Target, the Smr domain-containing protein from Poribacteria bacterium: MVKLDLHGVKHDKIHDTVEDFILCHDPPLEIITGNSGKMKQLVIEKLSEYDFQYRYKDWMNLGSLIIYETDDCQRSEG

Starting antibody Fv: VH: QVQLQQSGTELVMPGASVKMSCKASGYIFTQYALHWVKQRPGQGLEWIGSIDNVFGKISHNEKFKGKATLTVDESSSTAYMQLSSLTSEDSAVYFCSRFDILLLYSDYWGQGTSVTVSS VL: DIVLTQSPAILSVSPGERVSFSCRASQNVNDNLHWYQQRTNESPRLIIKYIDTLLSGIPSRFSGSGSGTDFTLSINSVESEDIADYYCQQINSLPLTFGGGTKLELK

Predicted structure:
Amino acid sequence: MVKLDLHGVKHDKIHDTVEDFILCHDPPLEIITGNSGKMKQLVIEKLSEYDFQYRYKDWMNLGSLIIYETDDCQRSEG
Amino acid sequence: QVQLQQSGTELVMPGASVKMSCKASGYIFTQYALHWVKQRPGQGLEWIGSIDNVFGKISHNEKFKGKATLTVDESSSTAYMQLSSLTSEDSAVYFCSRFDILLLYSDYWGQGTSVTVSS
Amino acid sequence: DIVLTQSPAILSVSPGERVSFSCRASQNVNDNLHWYQQRTNESPRLIIKYIDTLLSGIPSRFSGSGSGTDFTLSINSVESEDIADYYCQQINSLPLTFGGGTKLELK
Repeated sequence: MVKLDLHGVKHDKIHDTVEDFILCHDPPLEIITGNSGKMKQLVIEKLSEYDFQYRYKDWMNLGSLIIYETDDCQRSEG
Repeated sequence: QVQLQQSGTELVMPGASVKMSCKASGYIFTQYALHWVKQRPGQGLEWIGSIDNVFGKISHNEKFKGKATLTVDESSSTAYMQLSSLTSEDSAVYFCSRFDILLLYSDYWGQGTSVTVSS
Repeated sequence: DIVLTQSPAILSVSPGERVSFSCRASQNVNDNLHWYQQRTNESPRLIIKYIDTLLSGIPSRFSGSGSGTDFTLSINSVESEDIADYYCQQINSLPLTFGGGTKLELK
């Protein structure tokens, strides 16, 4: 799984950095945001422009988002 | 409009169990977690635990493991919390709240379920 | 467990006064701190998320500030509808924890 580590990346560079990453690689992908709520919001803003599914790794690691290909069974349950 | 409708007041004896419900409507139930929060009379708030499909089911405050059992019925969009072996310390109002699993905050709260343990 | 200490326990003010509520964390919680309002016999209501971001419908007289371990909620001109208990919450680490609360009351 290809990973992008955003530690040390300035907030005003996050949208471009995330976009370059998701355009150059195929899911599944990991984006390491760290524990900042602002960082998470910036990443989610960019991801919302694309048709991916994404979730945090787990409760013990809210510092990482895992990105998946869109899957009707996972995303559109109901 | 998002709503969390909680079950009614419970008057129970020490040593008994009680099961309360939180029915969700107005949003896609499986896309959010539900938190349970305890508030004793005249006191602050205490996180009991969370239940959802996104984080892989249940996270408990260790203090409430063995006391509180969290379940969900996805078909009815209803979450449940069962409290066992009740004592006077369990007398409280219990809230459910909707937790945004991506942005990590509770934006909607149920009206609360009051539990009174006495004999 | 991360302990959130709120002070003072009670704030007594007149309408129109500026007030500040303190929340101090026992450990660094980064920006993972929320503020709730709870009026008597009501459910808690999220008013500020992530230190300083007001929820929709919350009046602009409310503001938040701080970082790391020291956080402040402020109301720049108290109105009667602001009479409530105020709680901070951290979501940095499990278990999620709340402060003990500060009661705002009118003189």

The site comprises the target's N35–S36 loop, a helix bearing G37, K38, K40, Q41 and I44, strand residues Y54–Y56 and L65, and loop residues W59 and L62. Numbering is sequential along each chain, and binder residues are marked VH or VL. All structures and binding effects described here are computed, not measured. Each variant is made from, and compared with, the best design so far, called the baseline.

The first variant combines VH L103R with VL T53D. VH L103, in CDR-H3, packs against target Q41 and I44, while VL T53, in CDR-L2, has no stable contact. Computationally, this binder compares favorably with the start and becomes the baseline. The arginine keeps Q41 but releases I44, the aspartate makes no stable contact, and VH F55 loses target Y56, D58 and W59. A polar tip may suit Q41, and an added negative charge may complement the site's lysines, but neither substitution can be credited alone.

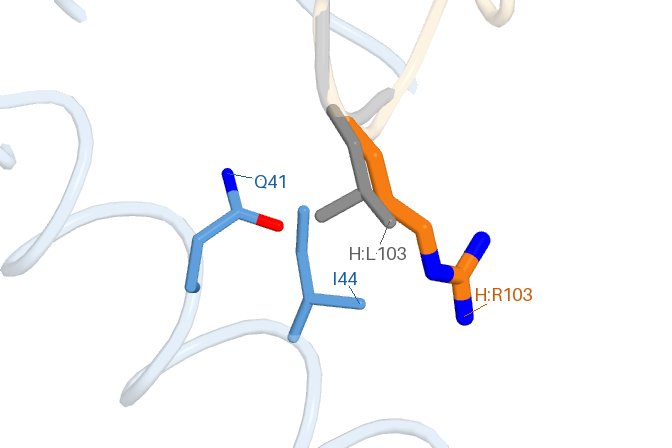
VH L103R beside target Q41 and I44, with the old side chain gray, the new one orange and target residues blue. Dashes in these pictures mark polar contacts in a single prediction; the discussion ignores those that don't recur across predictions.

VH F99L and VH L102Y both alter CDR-H3, where F99 rests on target W59, and L102 packs on target Y54 and forms a backbone hydrogen bond to Y56. In brief, the prediction is much worse. No reliable pose emerges, so crowding of the strand by the larger tyrosine is only a possibility.

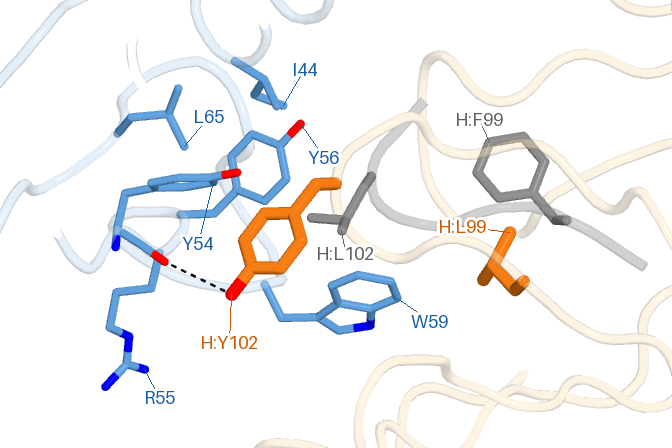
VH L102Y and VH F99L with target I44, Y54, R55, Y56, W59 and L65.

VH L102Y is next paired with VL D52Y, which replaces an aspartate salt-bridged to target K38. Should the binder carry both, its affinity is expected to fall sharply. Again the complex cannot be placed with confidence. The shared tyrosine at VH 102 is suspect, although removing a charge pair could also be costly.

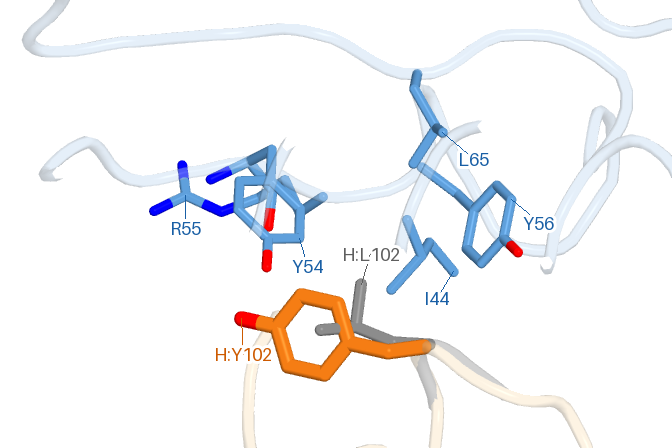
VH L102Y, laid onto the earlier design's pose, with target I44, Y54, R55, Y56 and L65.

VH S50T changes a CDR-H2 residue that grazes target W59, and VH R103F replaces the arginine lying against target Q41. In the model, this variant binds far less favorably than the baseline. The threonine and VH H35 now pack on W59, the phenylalanine trades Q41 for I44, and VH F55 gains target Y56 and K57. However, VL D31, Y50 and D52 all lose contacts with target K38, including the salt bridge. The new packing apparently cannot replace that hold on the helix.

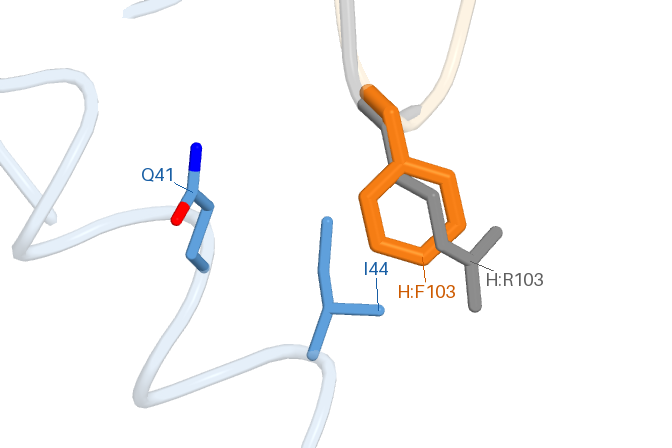
VH R103F with target Q41 and I44.

VH L104Y enlarges a leucine that sits against target Y56 and L62, while VL N92Q lengthens a CDR-L3 residue that only brushes target N35. The predicted verdict is much worse. The glutamine remains marginal, and the tyrosine keeps L62 but loses Y56, suggesting that a ring fits this hydrophobic patch less well than leucine.

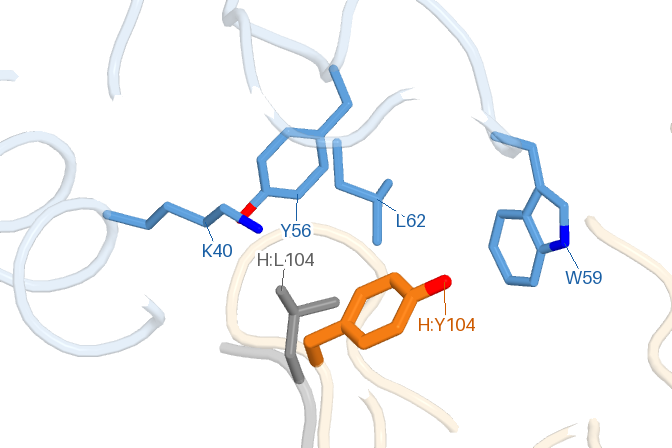
VH L104Y with target K40, Y56, W59 and L62.

The next variant carries VH S50G, at the light contact with target W59, and VL Y50R, where the tyrosine lies across target G37, K38 and Q41. With these substitutions, predicted affinity drops steeply, and no dependable pose is found. Arginine would exchange a flat packing surface for a positive charge near K38, though the glycine may also contribute.

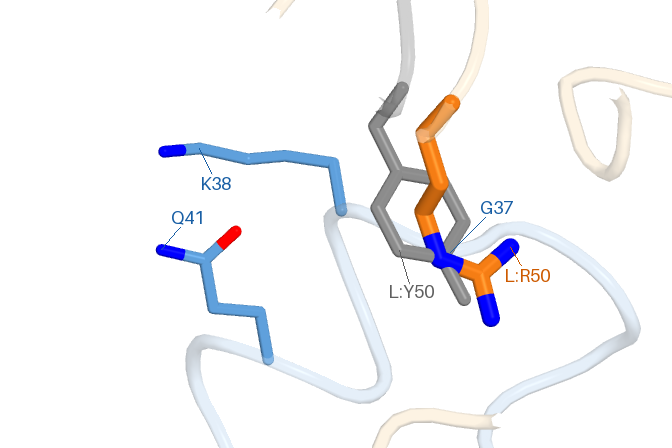
VL Y50R with target G37, K38 and Q41.

VH F55L replaces a CDR-H2 ring that now packs on target R55, and VH L104I reshapes the leucine against target Y56 and L62. Computationally, the pair compares unfavorably with the baseline. The isoleucine keeps both partners, whereas the leucine at VH 55 has no stable contact. The lost ring is the more visible explanation, but a cost from isoleucine's different branching cannot be excluded.

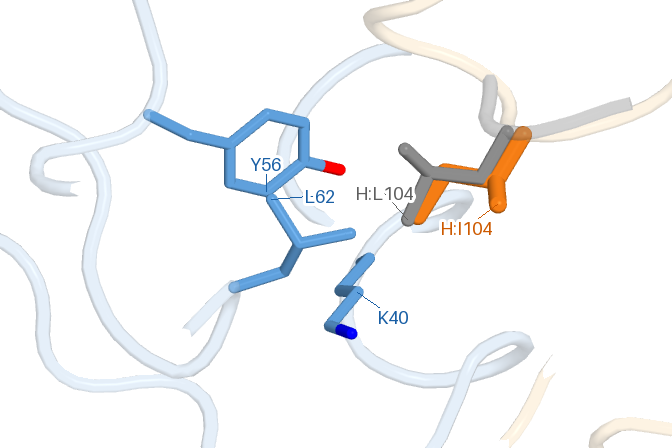
VH L104I with target K40, Y56 and L62.

VL N30I alters a CDR-L1 asparagine that scarcely reaches target N35. In a word, the prediction is better, and this variant becomes the baseline. The isoleucine packs on target N35 and S36, and VH R103 gains a backbone hydrogen bond with target Q41. Here the gain belongs to a single substitution, probably because a branched nonpolar side chain covers loop surface that asparagine leaves unused.

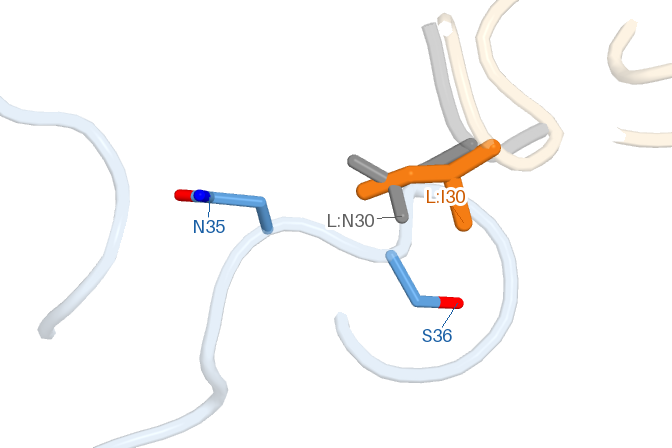
VL N30I with target N35 and S36.

VL D31Q is combined with VL L94E, in CDR-L3. The aspartate packs on target S36, G37 and K38 and hydrogen-bonds to S36 and the backbone of the other two, while the leucine just touches target M60. Should the binder carry this pair, a large loss of affinity is expected. The model gives no trustworthy pose. A short carboxylate is well suited to the exposed amide groups at the start of a helix, and the longer, neutral glutamine may be unable to take its place.

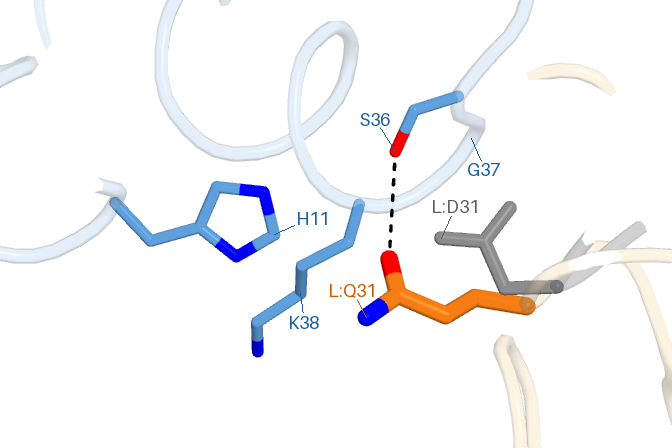
VL D31Q with target H11, S36, G37 and K38.

VH R103Q and VH L104G change adjacent residues, the first engaging target Q41 and the second target Y56 and L62. The modelled binding is far less favorable than the baseline's. The glutamine only grazes target I44, the glycine has no stable contact, and VL Y50 loses a hydrogen bond to Q41. New packing on target W59 and K57 apparently cannot offset weakening the hold on both helix and hydrophobic patch.

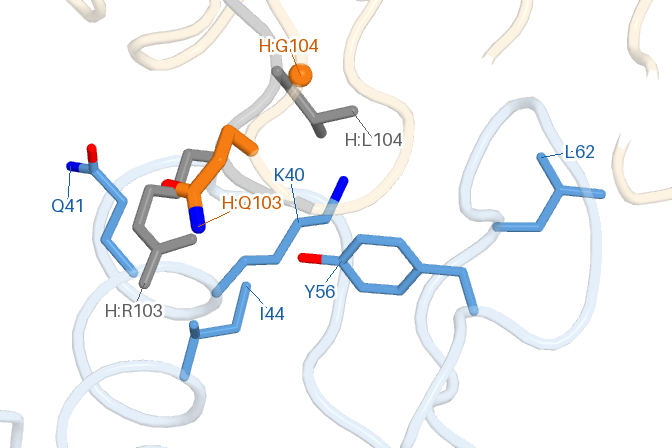
VH R103Q and VH L104G with target K40, Q41, I44, Y56 and L62.

VH L102I alters the leucine now packed on target Y54 and Y56, and VL D31Y replaces the aspartate bonded to target S36–K38. The computed result, put briefly, is much worse, with no credible pose. A bulky ring is unlikely to reproduce the aspartate's hydrogen bonds, but the isoleucine's share of the loss is unknown.

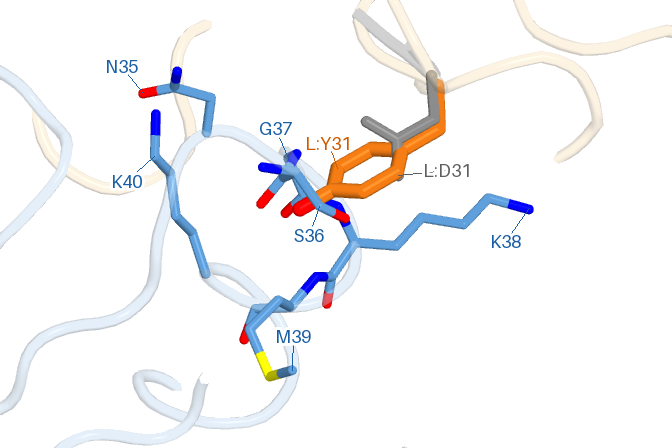
VL D31Y, laid onto the earlier design's pose, with target N35, S36, G37, K38, M39 and K40.

VH F55Y adds a hydroxyl to the ring on target R55, and VH F99W enlarges the ring on target W59. If the binder carries both, its predicted affinity rises, making this the new baseline. The tyrosine retains R55 and hydrogen-bonds to the backbone of target Y56, while the tryptophan has no stable target contact. The added bond is the likelier source of the gain, although the substitutions are not tested separately.

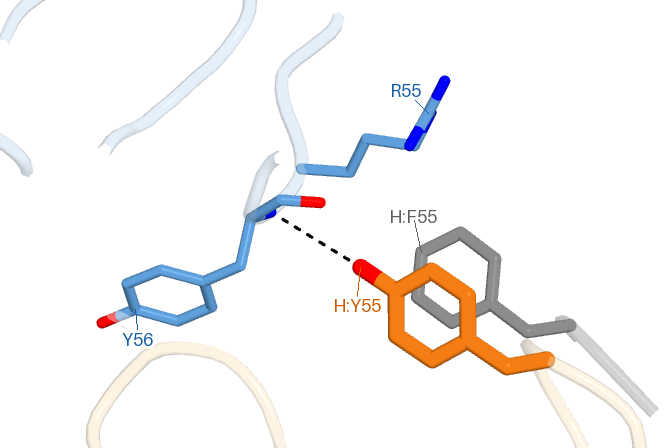
VH F55Y with target R55 and Y56.

VL Y50W and VL D52Q both change CDR-L2. The tyrosine covers target G37, K38 and Q41 and hydrogen-bonds to Q41, and the aspartate pairs with K38. Computationally, this variant falls far below the baseline. The tryptophan keeps only G37, the salt bridge disappears, VH R103 leaves Q41, and VH Y55 loses its hydrogen bond. New contacts from VH L104 to target K40 and VL N92 to target N35 seem insufficient to compensate for the loosened grip on the helix.

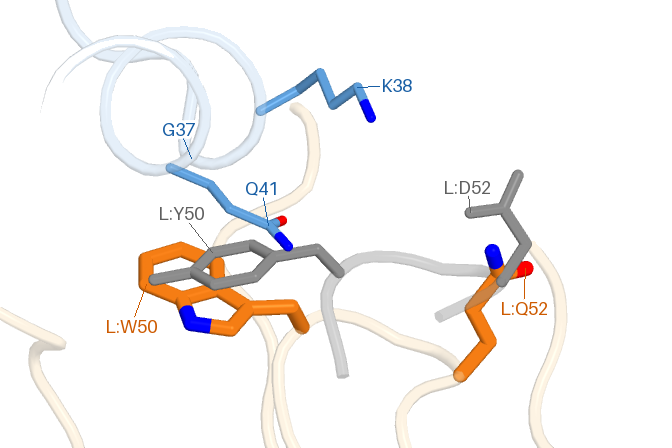
VL Y50W and VL D52Q with target G37, K38 and Q41.

VH I101V shortens a CDR-H3 residue at the fringe of target Y56. The predicted effect is essentially neutral, and the baseline is retained. Valine makes the same faint contact, so the missing carbon probably contributes little.

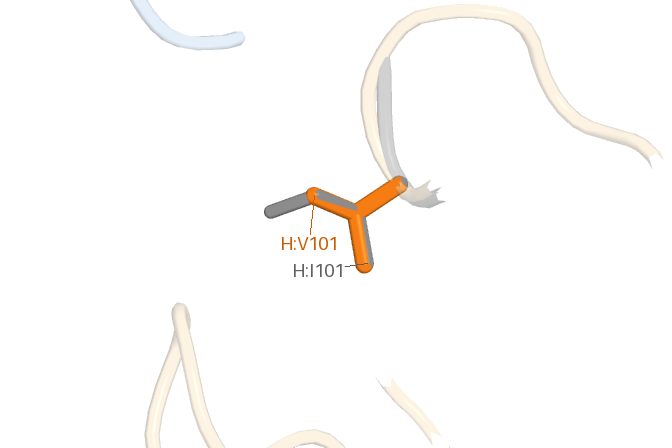
VH I101V, with no target residue close enough to be drawn.

VL I30L, at the contact with target N35 and S36, is paired with VL Y50W, at the contact with target G37, K38 and Q41. Should the binder carry them, its affinity is predicted to fall markedly. The leucine loses S36, and VL N32 loses a hydrogen bond to the G37 backbone. The tryptophan keeps all three packing partners but lacks the hydrogen bond to Q41. That bond is missing from both tryptophan variants, which suggests, without isolating it, a role for the tyrosine hydroxyl.

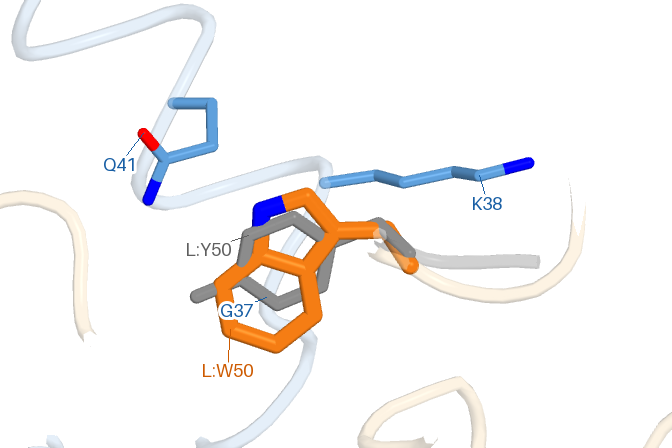
VL Y50W with target G37, K38 and Q41.

The best design overall carries VH F55Y, F99W and L103R with VL N30I and T53D. It is predicted to bind far better than the start, through a confidently modelled interface.

Its sequence: VH: QVQLQQSGTELVMPGASVKMSCKASGYIFTQYALHWVKQRPGQGLEWIGSIDNVYGKISHNEKFKGKATLTVDESSSTAYMQLSSLTSEDSAVYFCSRWDILRLYSDYWGQGTSVTVSS VL: DIVLTQSPAILSVSPGERVSFSCRASQNVIDNLHWYQQRTNESPRLIIKYIDDLLSGIPSRFSGSGSGTDFTLSINSVESEDIADYYCQQINSLPLTFGGGTKLELK

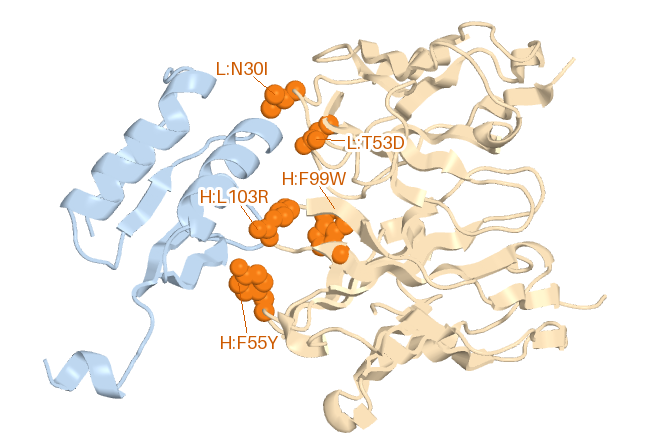
The whole final complex, with the target pale blue, the binder pale orange and side chains that differ from the start as orange spheres.

The predictions favor a binder that holds the target's helix and strand together. Around the helix, they favor isoleucine at VL 30 against N35 and S36, aspartate at VL 31 and asparagine at VL 32 for hydrogen bonds to the loop and helix backbone, and aspartate at VL 52 opposite K38. Target Q41 is best met by tyrosine at VL 50 and arginine at VH 103. Along the strand, they favor leucines at VH 102 and 104 against Y54, Y56 and L62, and tyrosine at VH 55, which packs on R55 and bonds to the Y56 backbone. VH K57 packs on target W59, and VH 101 tolerates valine.

The changes to avoid are tyrosine at VH 102 or 104, glycine at VH 104, arginine or tryptophan at VL 50, loss of the aspartates at VL 31 and 52, and packing on W59 gained at the expense of K38 or Q41. Because these cautions come from paired substitutions, they are less certain individually than the predicted benefit of VL N30I.